# Reshaping a nanobody's contacts with a LysR family regulator

The target is a LysR family transcriptional regulator from the Asgard group, possibly a single domain: MSSSDEVLAKVAPEWKLWLEYDGEYVFGPGAYAILKSIDEEGTITAGAAALDMSYRYAWGIVKDIEKKLGVRILETYRGGNVGGGGAKITPEGRKLMNLFAAAKNKLESATADFRNES

The starting binder is a nanobody: QVQLVESGGGLVQPGGSLRLSCAASGFTLIKGAVGWFRQDPGKEREFVAALSAYGITEAYADSVKGRFTISRDNAKNTLYLQMNNPKPEDTAVYYCARSNSENLALRPALYPYWGQGTQVTVSS

In silico complex, binder last:
Amino acid sequence: MSSSDEVLAKVAPEWKLWLEYDGEYVFGPGAYAILKSIDEEGTITAGAAALDMSYRYAWGIVKDIEKKLGVRILETYRGGNVGGGGAKITPEGRKLMNLFAAAKNKLESATADFRNES
Amino acid sequence: QVQLVESGGGLVQPGGSLRLSCAASGFTLIKGAVGWFRQDPGKEREFVAALSAYGITEAYADSVKGRFTISRDNAKNTLYLQMNNPKPEDTAVYYCARSNSENLALRPALYPYWGQGTQVTVSS
């Protein structure tokens, strides 16, 4: 087995996926990760920290999407006690996440013969 | 620099449960595809389960589907394999692996980073 055969065995098709609105980029893997992390952690601060991102960066991604689409994808609210408050994914945010994941799954299925079979 | 360390292996009875862990340092697990593989002596590594980056999609080998669950704790930078209802044929050394690709990777050749392995033995 030559070194060239070993190298070529590691070659596989790759692709990227994002969502657009009116030809503009609005949603990609980073947006998915941010929303999923916020959903799991319950706050923007904790969700961003889990991804090694600043609050400002994560919040900026969310606000940019909302501006481009004219809809809210995240709701924030205050708790009654000190340090209370949280964030919740809106139905629109959930729909974007689901669309992205479903499309990614289809692309993975379509490329499986070339990527995941030796 | 980059390390994956498996733990949680051992002896388990058929029908019981066991949870494997894979702690990562030197990179962030969530940003790449991750997987569990297993190996019998004298054989090639066999795919068990995988997640894409950010956990968007997942895949399981038919032999473990419905019994094993792959998951990731982002805060702890740790990958898990929950093994429910293990069978004697699940006896193997289990390896965790991490790819530079964001897309699901089911072939060992697509994984540059591997742990040292942890033995799982399912008693007969």

Numbering runs sequentially along each chain, without an antibody scheme. The binder's CDR2 faces target helices bearing Pro29, Tyr32, Phe100, Lys104 and Glu108, while CDR3 reaches target loops around Glu14, Trp15 and Arg115.

Every structure and outcome here is computed, with no assay behind it. Each mutant alters the running best, initially the starting binder, and is compared with it.

## Asn103 to Gly

Could you tell me whether Asn103 to Gly improves affinity for the target?

No, predicted affinity drops sharply. In CDR3, Asn103 packs against target Trp15 and hydrogen-bonds to its backbone and to Glu14, Lys104 and Arg115. Glycine has no side chain to sustain that network, which may be why the mutant has no reliable pose.

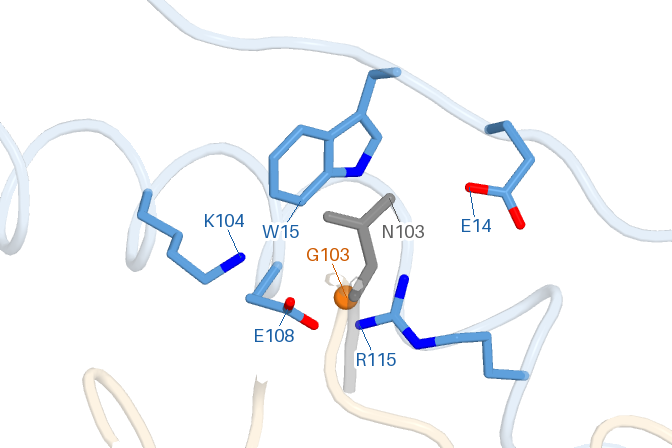
Asn103 to Gly near target Glu14, Trp15 and Lys104, with the old side chain gray, the new residue orange and the target blue. Here and below, any dashes link polar atoms that lie close in one sampled model; the text follows the consensus of the predictions, so the two can differ.

## Asn103 to Trp

Does Asn103 to Trp tend to improve or spoil binding?

It is predicted to spoil it badly, leaving the binder's placement uncertain. An indole is probably too bulky here, and it cannot both donate and accept hydrogen bonds as the amide does.

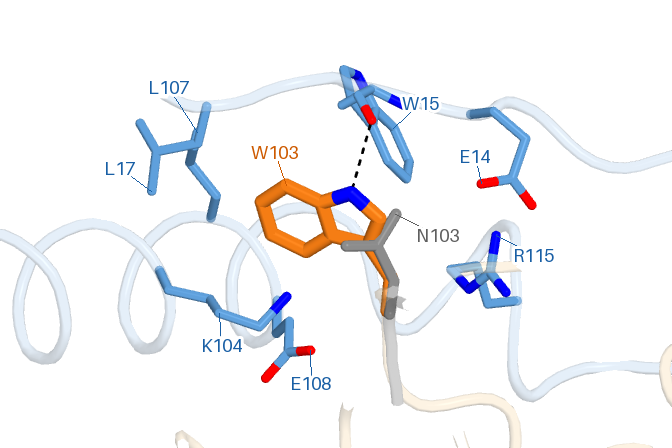
Asn103 to Trp among target Glu14, Trp15, Leu17 and Lys104.

## Ile30 to Asn, Ser52 to Ala and Leu104 to Phe

After Ile30 to Asn, Ser52 to Ala and Leu104 to Phe, how well does this binder bind?

Better than before, by prediction, so this mutant becomes the running best. In CDR3, Phe104 keeps leucine's contacts with target Glu108, loses a backbone hydrogen bond to Arg115 and adds packing on Ala112. Nearby, binder Leu106 settles against target Ala112 and Asp113.

In CDR1, Asn30 only grazes target Leu51, where isoleucine packed, and CDR2 position 52 stays peripheral. A few contacts lapse elsewhere. Improved CDR3 packing may outweigh the losses, but no substitution can be credited alone.

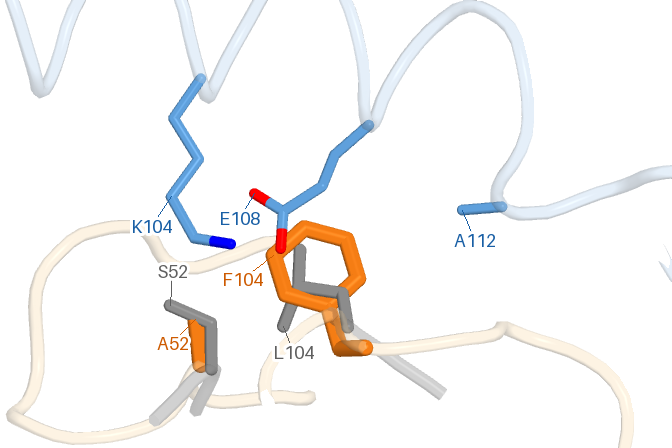
Leu104 to Phe and Ser52 to Ala beside target Lys104, Glu108 and Ala112.

## Thr57 to Ser

Is there any binding benefit from Thr57 to Ser?

None: it is a large predicted liability, and no dependable pose emerges. CDR2's Thr57 packs against target Lys104 and Asn105 and hydrogen-bonds to Glu108. Serine keeps the hydroxyl, so threonine's methyl probably matters, supplying packing or orienting that bond.

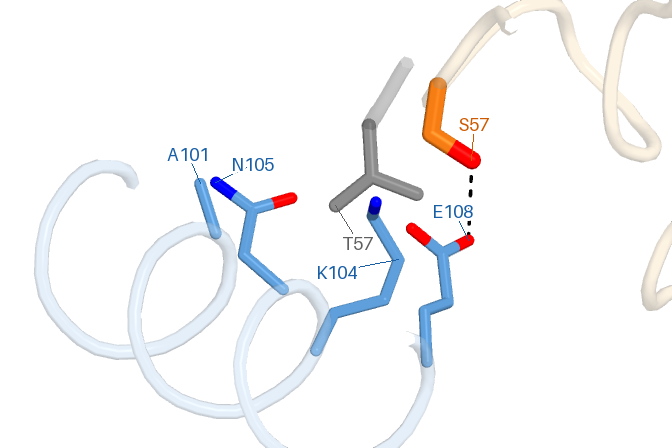
Thr57 to Ser near target Lys104, Asn105 and Glu108.

## Tyr54 to Arg and Leu110 to Ile

Do Tyr54 to Arg and Leu110 to Ile improve affinity?

No, modelled affinity falls steeply, with no convincing complex. CDR2's Tyr54 rests on target Ala33 and makes a backbone hydrogen bond to Lys36; CDR3's Leu110 packs on target Lys10 and Ala12. Arginine may suit the small nonpolar patch poorly, especially near a lysine, but isoleucine could share the blame.

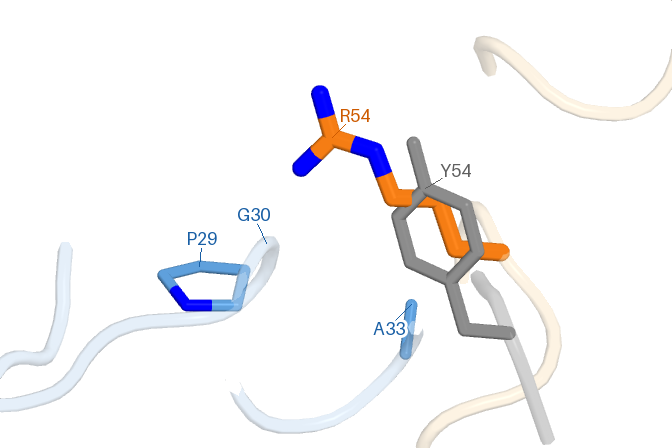
Tyr54 to Arg beside target Pro29, Gly30 and Ala33.

## Ala105 to Arg

Would you expect Ala105 to Arg to improve or spoil binding?

It is expected to improve it, and the mutant becomes the running best. In CDR3, Ala105 merely brushes target Ala112. Arginine reaches across to form a salt bridge with target Glu14 and a hydrogen bond to the Pro13 backbone. Its length and positive charge plausibly explain the gain.

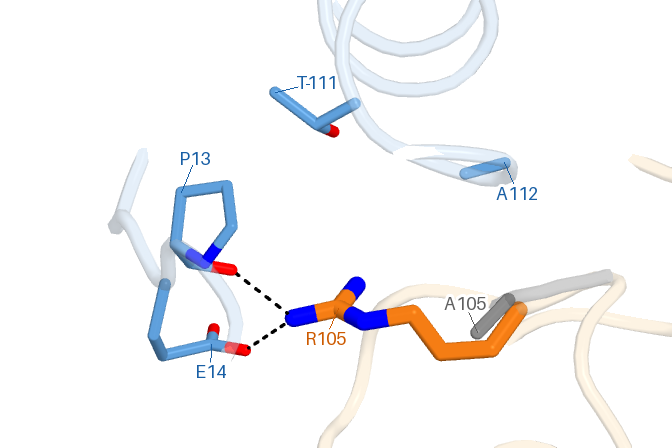
Ala105 to Arg near target Pro13, Glu14 and Ala112.

## Ser101 to Thr, Leu106 to Ser and Leu110 to Ile

How well does the binder bind after Ser101 to Thr, Leu106 to Ser and Leu110 to Ile, all in CDR3?

Less well than before, the prediction says. Thr101 packs on target Glu14 but loses serine's hydrogen bond to it. Ser106 adds a hydrogen bond to the target's Ala112 backbone but gives up leucine's packing on Ala112 and Asp113. Ile110 keeps leucine's contacts, so the other two are likelier causes, though neither is isolated.

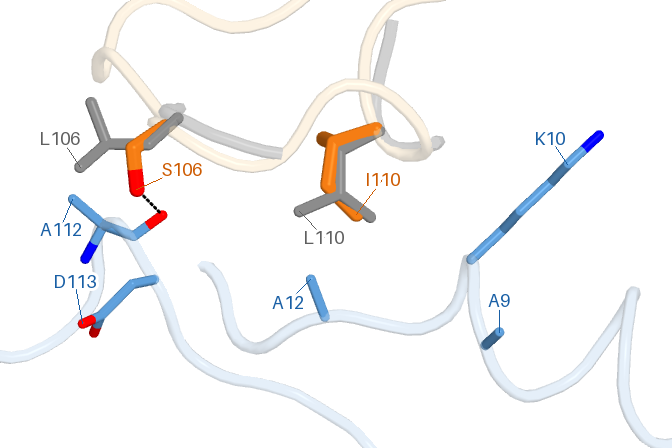
Leu106 to Ser and Leu110 to Ile with target Lys10, Ala12, Ala112 and Asp113.

## Arg105 to Ser

Any binding benefit from Arg105 to Ser?

None; it is a predicted liability. Serine hydrogen-bonds to the target's Ala112 backbone but loses arginine's links to Pro13 and Glu14. A short, neutral side chain apparently cannot make up for them.

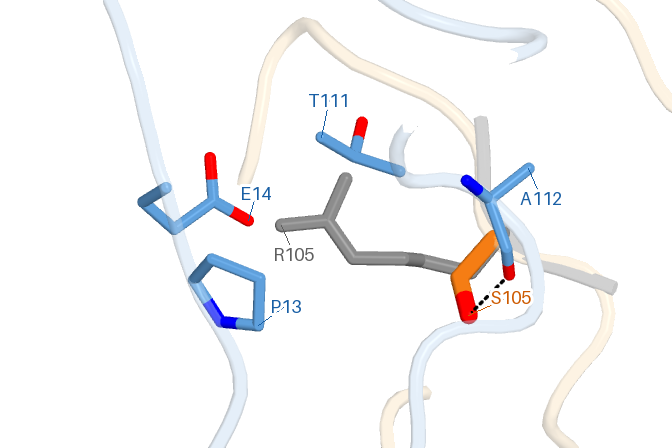
Arg105 to Ser near target Pro13, Glu14 and Ala112.

## Asn103 to Asp and Arg105 to Val

Can you say whether Asn103 to Asp with Arg105 to Val improves affinity?

It does not: computed affinity plunges, and the pose becomes unreliable. Both original residues bond to target Glu14. Aspartate replaces a hydrogen-bond donor with a negative charge near that acid, while valine cannot form the salt bridge. Either or both could be responsible.

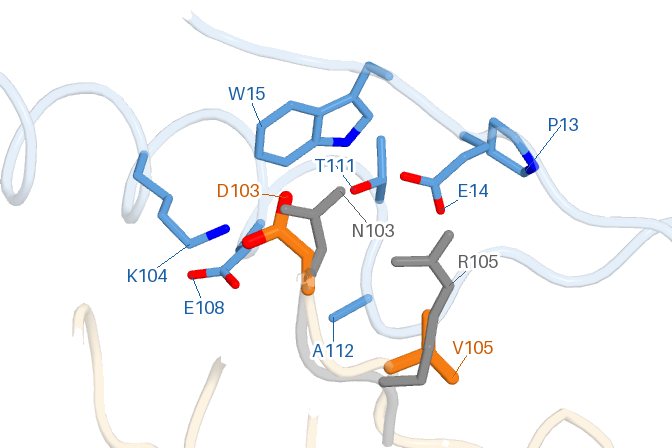
Asn103 to Asp and Arg105 to Val, laid onto the earlier design's pose near target Pro13, Glu14, Trp15 and Lys104.

## Asn103 to Leu

Does Asn103 to Leu tend to help or spoil binding?

It is predicted to spoil it severely, with no trustworthy placement on the target. Leucine approximates asparagine's shape but cannot make its side-chain hydrogen bonds to target Glu14, Trp15 and Lys104. Together with the glycine and tryptophan mutants, this suggests that the amide itself matters.

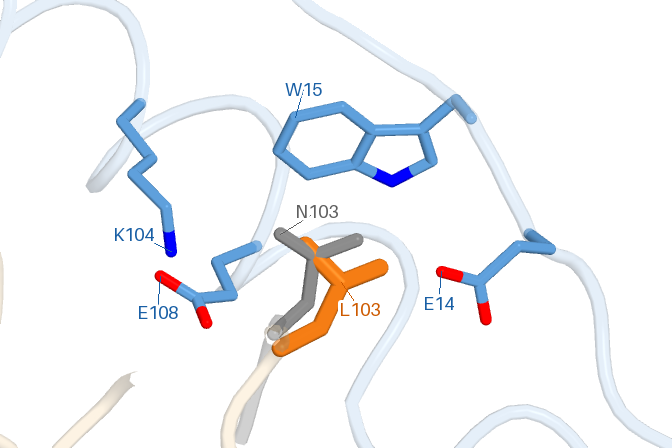
Asn103 to Leu among target Glu14, Trp15, Lys104 and Glu108.

## Arg105 to Leu

After Arg105 to Leu, how well does this binder bind?

Less well, according to the prediction. Leucine only skims target Glu14 and Ala112, without the salt bridge or the bond to Pro13. Since alanine and serine also trail arginine, reach combined with charge seems to count more than nonpolar bulk.

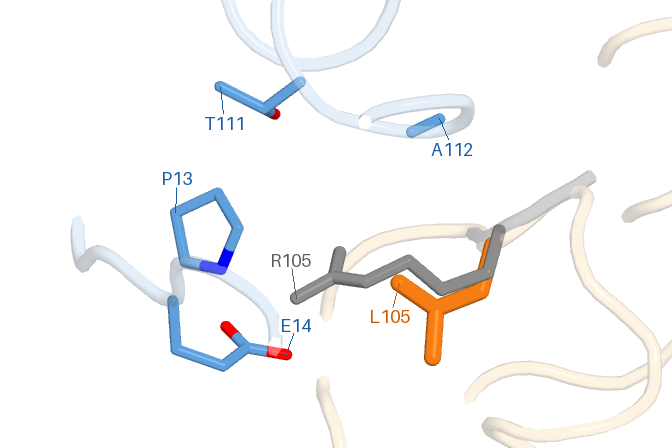
Arg105 to Leu near target Pro13, Glu14 and Ala112.

## Ile56 to Gly and Ser101 to Tyr

Is anything gained from Ile56 to Gly and Ser101 to Tyr?

No, the pair is a heavy predicted liability and yields no credible pose. CDR2's Ile56 nestles among target Pro29, Tyr32, Phe100, Ala101 and Lys104. Glycine would empty that largely hydrophobic pocket, while tyrosine might crowd the spot where Ser101 bonds to target Glu14. Their effects cannot be separated.

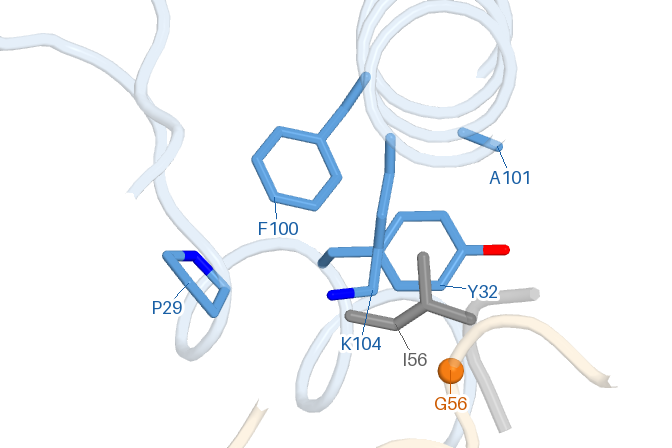
Ile56 to Gly among target Pro29, Tyr32, Phe100, Ala101 and Lys104.

## Asn30 to Ala and Gly55 to Phe

Do Asn30 to Ala and Gly55 to Phe improve affinity?

No, predicted affinity drops greatly. Ala30 loses a faint contact with target Leu51, and Phe55, like glycine, hardly meets target Lys36. These contacts do not explain the drop. CDR2 may need glycine's backbone freedom, but that is conjecture.

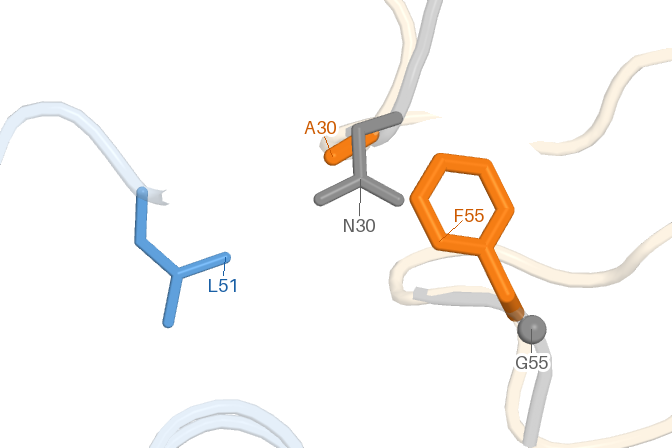
Gly55 to Phe and Asn30 to Ala, shown with target Leu51.

## Lys31 to Asn and Ala109 to Asp

Do Lys31 to Asn and Ala109 to Asp together improve or spoil binding?

They are predicted to improve it, giving a new running best. CDR1 position 31 has no consistent target contact either way. In CDR3, Asp109 grazes target Lys10, as alanine does, and also Arg115. Binder Arg107 shifts a hydrogen bond from the target's Ala9 backbone to that of Lys10, and binder Leu110 stops packing on Lys10. An acid near two basic residues may help, but no salt bridge appears and the cause remains unclear.

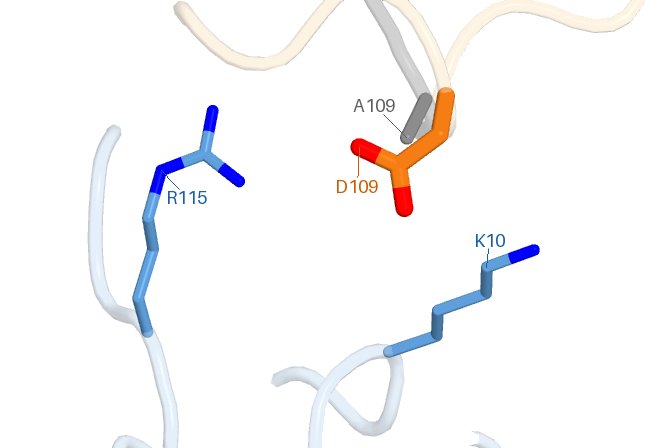
Ala109 to Asp near target Lys10 and Arg115.

## Leu106 to Gln and Arg107 to Lys

How well does the binder bind after Leu106 to Gln and Arg107 to Lys?

Far less well, by prediction. Gln106 keeps leucine's contacts with target Ala112 but loses Asp113. Lys107 trades arginine's hydrogen bonds to the target's Lys10 and Phe114 backbones for one to Ala9, and stops packing on Arg115. Binder Phe104 also leaves target Ala112. Lysine preserves the charge, but may not bridge the two loops as a guanidinium does; glutamine could contribute too.

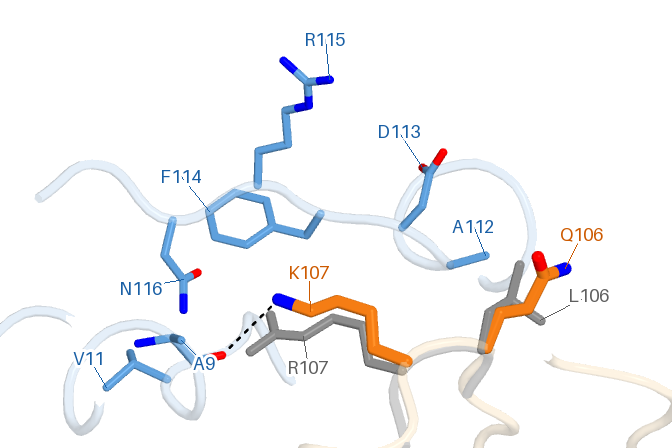
Arg107 to Lys and Leu106 to Gln near target Ala9, Ala112, Asp113, Phe114 and Arg115.

## The final design and the target's preferences

The overall best carries Ile30 to Asn, Lys31 to Asn, Ser52 to Ala, Leu104 to Phe, Ala105 to Arg and Ala109 to Asp. It has a confidently modelled interface and is predicted to bind far better than the start.

Its sequence is: QVQLVESGGGLVQPGGSLRLSCAASGFTLNNGAVGWFRQDPGKEREFVAALAAYGITEAYADSVKGRFTISRDNAKNTLYLQMNNPKPEDTAVYYCARSNSENFRLRPDLYPYWGQGTQVTVSS

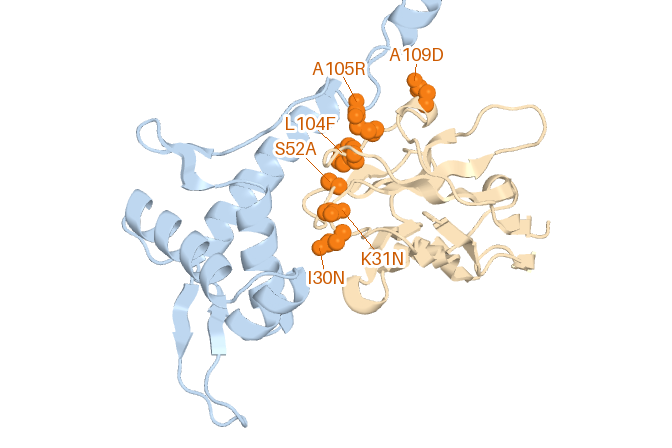
The final complex, with the target pale blue, the binder pale orange and side chains that differ from the start as orange spheres.

The predictions most clearly favor three binder residues: Asn103, whose amide links target Glu14, Trp15 and Lys104; Thr57, with both methyl and hydroxyl against the helix bearing Glu108; and the long, positive Arg105, reaching target Pro13 and Glu14.

With less certainty, since they change only in combination, the predictions favor hydrophobic packing from binder Tyr54, Ile56, Phe104 and Leu106, glycine at 55, a small hydroxyl at 101, and Arg107 bridging the target's loops. They argue against replacing the amide at 103, trimming Thr57 or putting a neutral residue at 105. Even substitutions that look conservative call for caution at this site.